The target is a STAS/SEC14 domain-containing protein from Verrucomicrobiales, possibly one domain of it: MGLEDLRATAAAVAEDPGWSPDLHGLVDFSKAKLDLTANDVLRLALLMRRDGYRTNGWLAFAVGDTAAYGLVRMLSHWSRTTDRSRIFSGREEAERWLNGHVGHVPPGFGSGFNAVYETPIRNAG

The starting design is a 65-residue minibinder: SLNLIKPILVFDTDKDTGIPYVDLLYYRADDGSLAIKKRFNLDRDPKSGKVTPVLVETIDYPKKN

Modelled complex:
């Protein structure tokens, strides 16, 4: 799973009719091998900061190992999302964290969590 | 209220083919059930290195009463 895989996926998601910068996000890398250099991570972080890709909501990431954790931590730092993102060892924990921050998301519900909120909870956390 | 379904992104690699893919999991807003799963193969052009997501599977999960 390299830079072009992630960039192409981000572009496809941004074209989704239901996408909004105010929605929260969950990305599960826990089963993926991330073959990213530091320069690749920087390029992804800059993409995340552009109009059309930037998100204002909470971001949860699930990772399967220490290497993926380090890459995603670097991504959060360079994309300037550390104040609204968190990294977990599994998708269930990531979903639970997102539910707790938005307050209006039905329990145990990931995609509805992303789709239902029109106004992010600014005081969560 | 909007009953929009927004995907969770799950990245993996097919064990048999070695092809990387992403699953988009769309959940119903009203009851939290899985509604749609779409799988995109991350098809890489070996000459250019460009990746094109290719939809290879859509599974619809009917809502149960």

The binder's first strand runs alongside a target strand, with binder L9 and F11 making backbone hydrogen bonds to target L26 and D28. Side chains from the binder's sheet also meet the target helix that carries D5, A8, T9 and V13. All structures and binding effects here are predictions from modelled interfaces, and none is measured.

Each mutant makes one substitution in the reference, meaning the best binder so far.

## Mutant 1: G49K

G49K leaves predicted binding about the same. Binder G49, in the fourth strand, only grazes target E4. Lysine could in principle pair with that glutamate, but the contact stays marginal, although the binder settles a little differently. The starting design remains the reference.

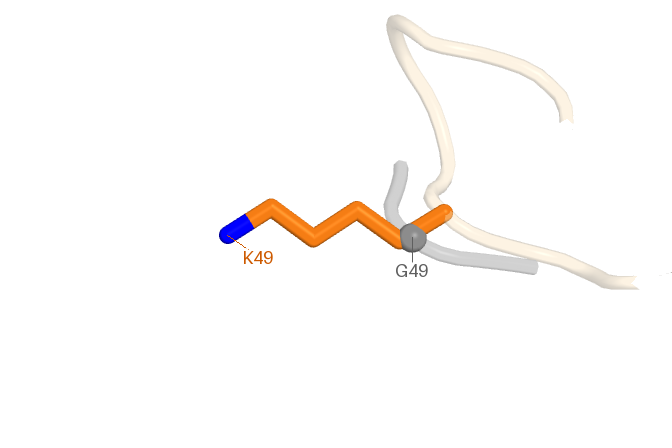
G49K, with no target residue near enough to draw; close-ups show the old side chain in gray, the new one in orange and target residues in blue. Here and below, any dashes link polar atoms that lie close in one sampled model; a bond that most other predictions lack is treated as absent in the text.

## Mutant 2: G32S

G32S is predicted to be harmless, with no real gain. The binder's placement changes, but neither glycine nor serine at this loop position keeps hold of the target, so the added hydroxyl has no lasting partner there. Glycine stays.

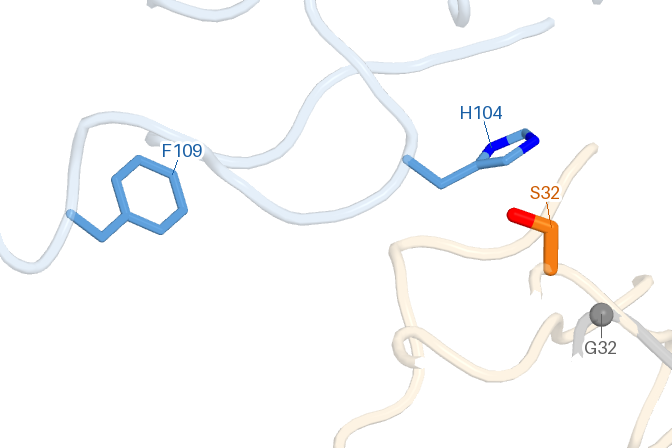
G32S, shown with target H104 and F109.

## Mutant 3: F11H

With F11H, the modelled interaction gets weaker. In the binder's first strand, F11 nestles among target M1, L6, T9, V27 and F29. Histidine keeps the backbone bond to target D28 but loses L6 and V27. The binder also moves: its P20 leaves target M1, while its F40 and P53 reach target A12.

A smaller, more polar ring probably suits this largely hydrophobic pocket less well. F11 is retained.

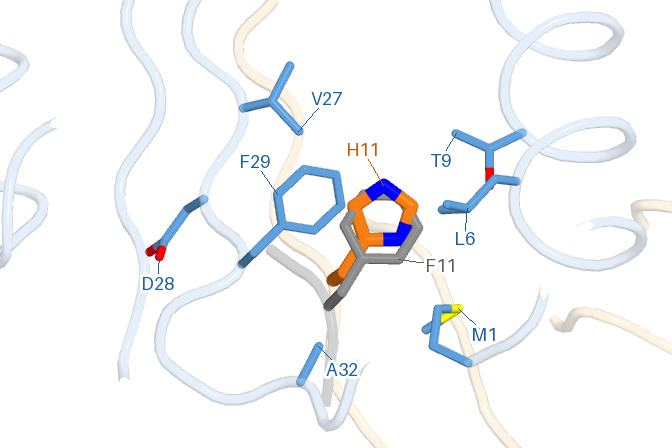
F11H among target M1, L6, T9, V27, D28, F29 and A32.

## Mutant 4: Y27F

Y27F makes little difference to predicted binding. It removes a hydroxyl from the binder's second strand, and although the binder repositions, neither ring has a persistent target contact. The reference is unchanged.

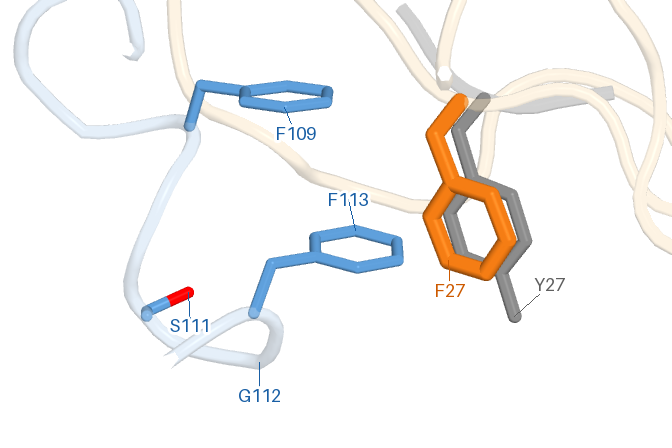
Y27F, shown with target F109, S111, G112 and F113.

## Mutant 5: V51H

V51H is computed to be unfavorable. Binder V51, in the fourth strand, rests against E4, D5 and A8 on the target helix. Histidine touches D5 and hydrogen-bonds to it, but gives up the other two. Elsewhere, binder Y27 gains a hydrogen bond to target R91.

A compact nonpolar side chain seems to fit this helix surface better, and new hydrogen bonds need not repay a lost fit. Valine stays.

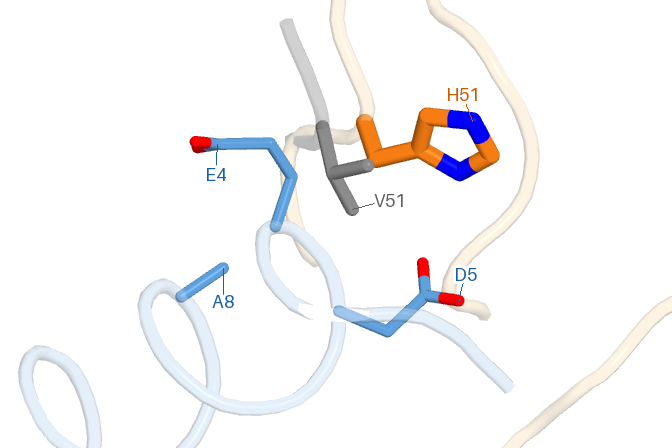
V51H beside target E4, D5 and A8.

## Mutant 6: P20E

After P20E, predicted binding is essentially unchanged. Glutamate preserves the contact that this second-strand proline makes with target M1, but brings a negative charge close to target D5. The binder adjusts, and its L24 meets target V13. Repulsion and added packing may offset each other. The substitution is not carried forward.

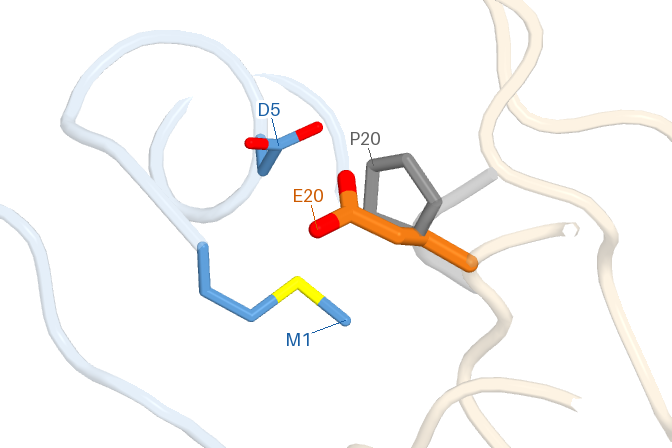
P20E near target M1 and D5.

## Mutant 7: D12W

D12W is predicted to be harmful. Binder D12, in the first strand, lies against target K31, as does the tryptophan that replaces it. As the binder moves, its L42 loses target D5, while its L24, Y26 and P53 pick up target V13, G18 and A12, respectively.

Aspartate may complement the positive lysine even without a defined salt bridge, or the bulky ring may disturb the fit. The reference keeps D12.

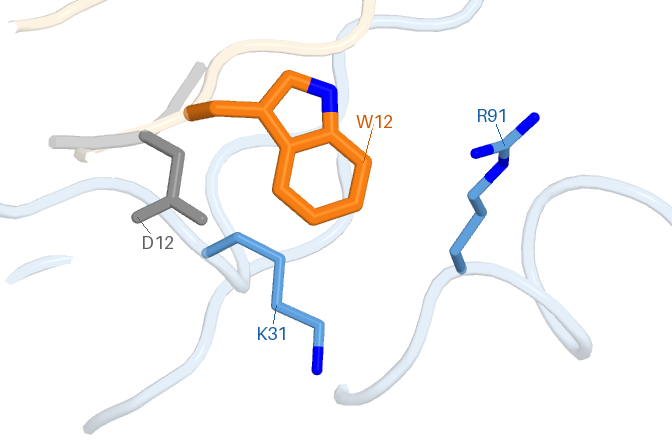
D12W, shown with target K31 and R91.

## Mutant 8: L4W

L4W makes the modelled interaction stronger. Binder L4, in the loop before the first strand, has no lasting target contact, and tryptophan only brushes target L23. More happens nearby as the binder reseats itself. Its P7 takes over from its K6 against target L23 and forms a backbone hydrogen bond with target L26, while its L9 gains target T9.

The benefit therefore looks indirect, perhaps coming from better pairing of the two strands. This mutant becomes the reference.

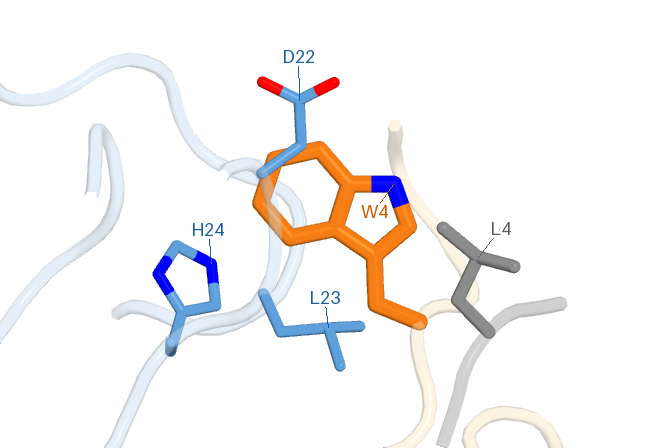
L4W with target D22, L23 and H24, the old binder superimposed on the new pose.

## Mutant 9: R44E

Predicted binding is weaker with R44E. Arginine in the binder's third strand forms a salt bridge with target D5, whereas glutamate makes no stable contact. Reversing the charge removes an attraction and probably adds repulsion from this acidic stretch of helix, which also includes target E4. R44 stays.

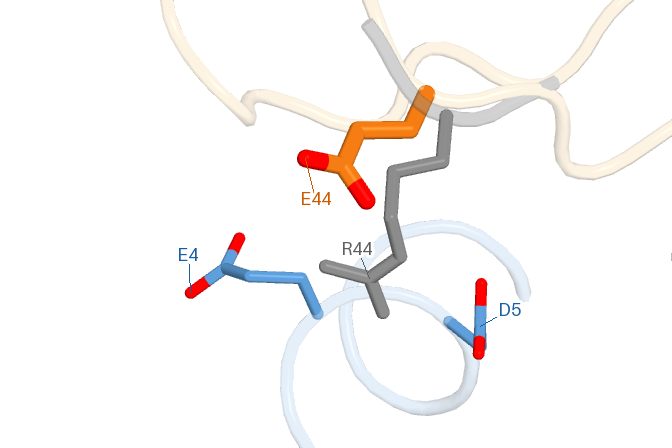
R44E, shown with target E4 and D5.

## Mutant 10: L2T

L2T weakens the modelled interaction. Threonine is smaller and more polar than leucine, but neither engages the target consistently from this N-terminal loop position. The contacts do not explain the loss. The reference keeps leucine.

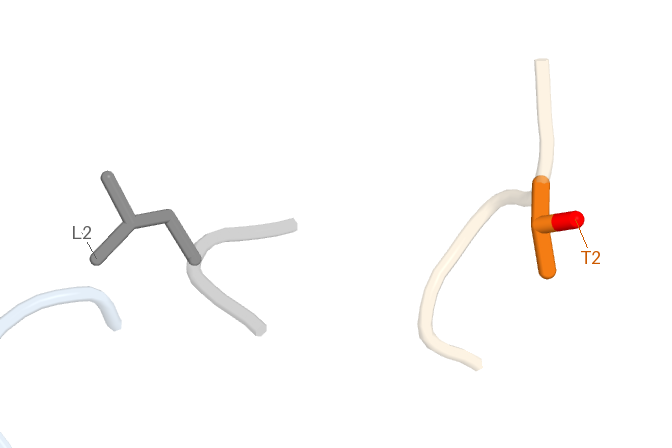
L2T, with the old binder superimposed on the new pose and no target residue near enough to draw.

## Mutant 11: G49I

G49I is computed to be unfavorable. Like glycine, isoleucine only skims target E4, so the contacts offer no explanation. Lysine was tolerated here in the starting design, which argues against size alone. Isoleucine's branching close to the backbone, or its exposed hydrophobic surface, may be the difficulty. G49 is retained.

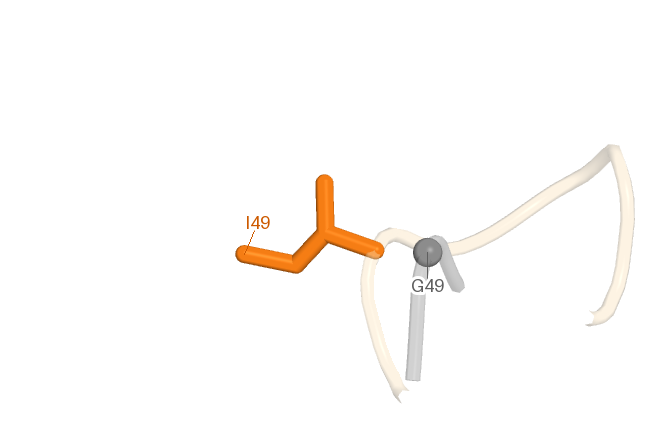
G49I, with no target residue within drawing range.

## Mutant 12: P53A

P53A is predicted to be helpful. In the reference, this fourth-strand proline touches A8 and A12 on the target helix, while alanine touches only A8.

Since a contact is lost, the gain may come from the backbone. Proline restricts its geometry and lacks an amide hydrogen, so alanine could let the strand sit more comfortably. The new reference carries L4W/P53A.

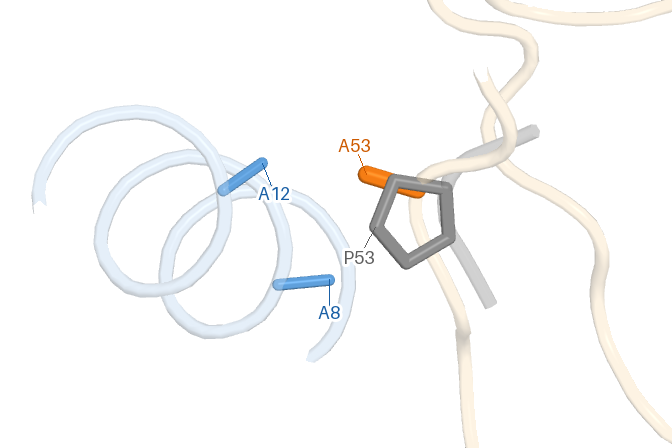
P53A beside target A8 and A12.

## Mutant 13: D30W

D30W has no clear effect on predicted binding. It swaps a small acidic side chain for a large aromatic one in a binder loop, yet neither makes sustained contact with the target. Added hydrophobic surface is unlikely to help without something to cover. Aspartate stays.

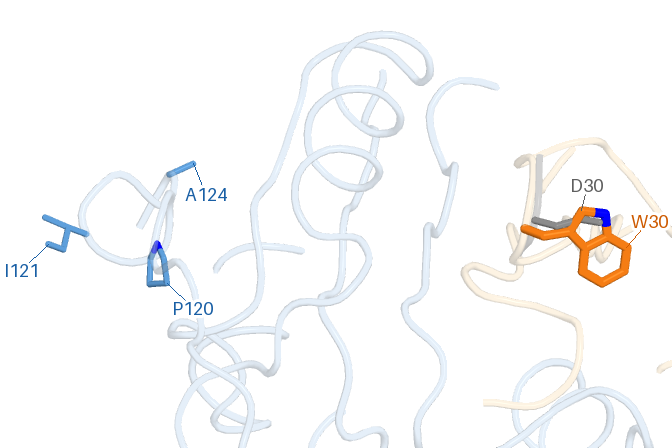
D30W, shown with target P120, I121 and A124.

## Mutant 14: G49R

The modelled interaction holds roughly steady with G49R. Arginine, like lysine before it, has only a glancing contact with target E4. Long, flexible, charged side chains appear tolerated at this binder position, but a nearby opposite charge does not guarantee a salt bridge. The reference is unchanged.

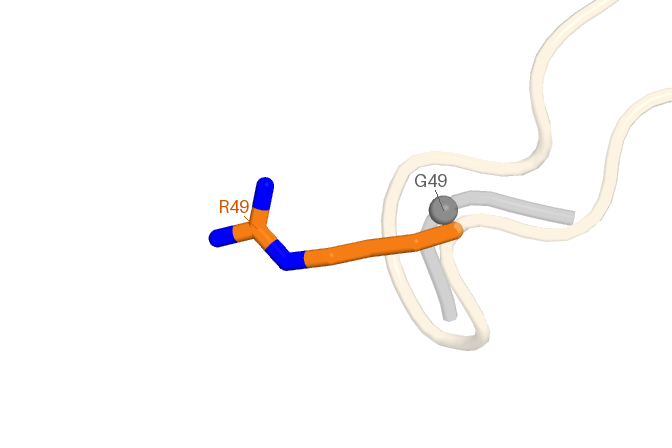
G49R, with no target residue close enough to show.

## Mutant 15: Y27F

Y27F, now made in the L4W/P53A reference, is computed to be about neutral. In this background, binder Y27 hydrogen-bonds to target R91, and phenylalanine loses that bond without replacing it. The bond apparently contributes little, perhaps because water can satisfy both partners equally well. Tyrosine is kept.

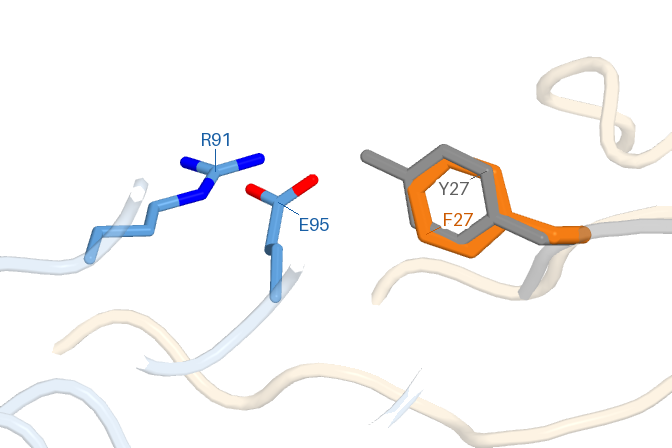
Y27F near target R91 and E95.

## Mutant 16: K63Y

With K63Y, predicted binding is much as before. The position lies in the binder's C-terminal tail, where neither lysine nor tyrosine settles against the target. Trading a charge for a ring seems to matter little here, and K63 stays.

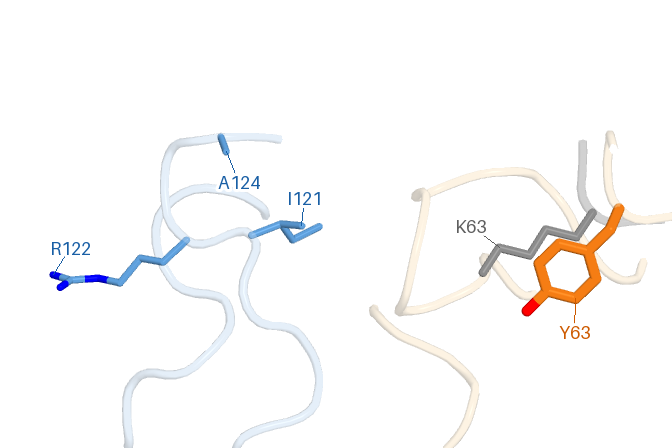
K63Y, shown with target I121, R122 and A124.

## Mutant 17: P7I

Predicted binding is stronger with P7I. In the binder's first strand, P7 touches target L23 and makes a backbone hydrogen bond with target L26. Isoleucine keeps both, reaches target W19 and adds a backbone bond with target H24.

Elsewhere, binder I5, L24 and Y26 gain packing against target H24, V13 and L23, respectively. Binder L9 loses target T9, and binder L24 and Y26 lose their packing against target D16.

Isoleucine favors strands and supplies the amide hydrogen that proline lacks. It probably extends the strand pairing while covering a hydrophobic patch. P7I joins the reference.

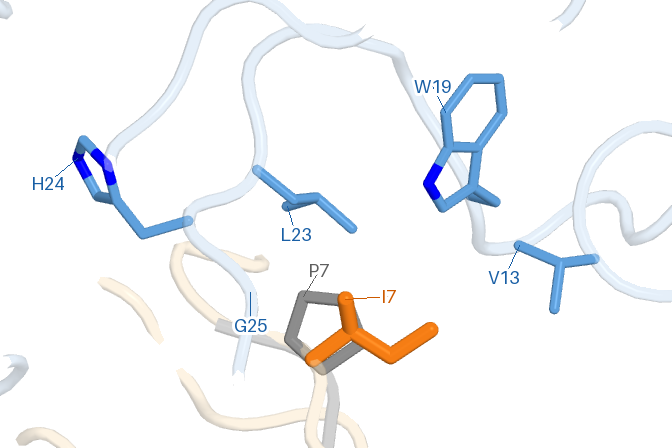
P7I among target V13, W19, L23, H24 and G25.

## Mutant 18: K50R

K50R neither strengthens nor weakens the modelled interaction appreciably. Lysine in the binder's fourth strand has only a faint contact with target R7, and arginine has no reliable one. The positive charge is conserved, and little is there to lose. The reference keeps K50.

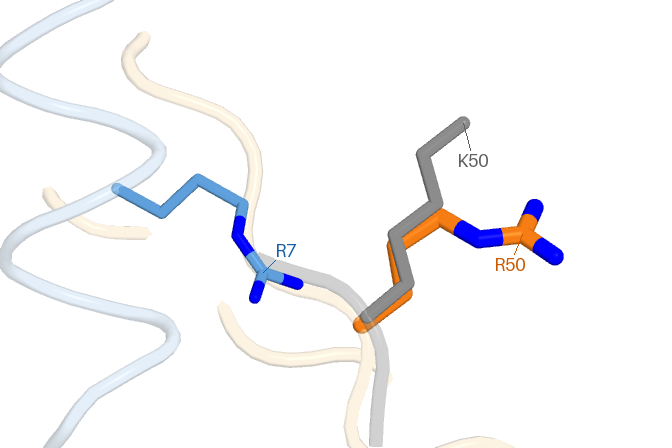
K50R near target R7.

## The resulting design

The best design carries L4W/P7I/P53A: SLNWIKIILVFDTDKDTGIPYVDLLYYRADDGSLAIKKRFNLDRDPKSGKVTAVLVETIDYPKKN

Its predicted binding is far stronger than that of the starting design, and its interface is modelled with confidence.

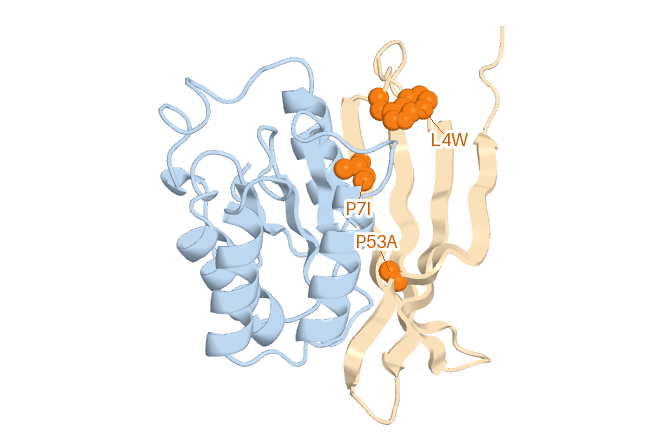
The whole final complex, with the target in pale blue, the binder in pale orange and the side chains that differ from the start as orange spheres.

Above all, the predictions favor a binder strand that pairs with target H24 through D28. In the final model, binder I5, I7, L9 and F11 supply the backbone hydrogen bonds. The side chains along this strand are best kept largely hydrophobic: I7 covers target W19 and L23, L9 meets target V13 and V27, and F11 fills the pocket around target L6, V27 and F29. Just before the strand, tryptophan is preferred to leucine at position 4, and leucine to threonine at position 2. Both end up against target G18, though that does not establish why they help.

Against the target helix, the predictions favor compact nonpolar residues, with valine at 51 and alanine at 53. Polar contacts border the interface: binder K6 pairs with target E95, binder K38 and Y26 engage target D16, and binder D12 lies against target K31. Of these binder residues, only D12 is tested by substitution. Arginine is preferred to glutamate at 44, although its salt bridge to target D5 is not evident in the final model.

The choices to avoid, by these predictions, are proline at strand positions 7 and 53, histidine at 11 or 51, tryptophan at 12, a negative charge at 44 and isoleucine at 49. The substitutions tried at 20, 27, 30, 32, 50 and 63 are computed to change little, leaving the paired strand and the fit against the helix as the most promising places to work.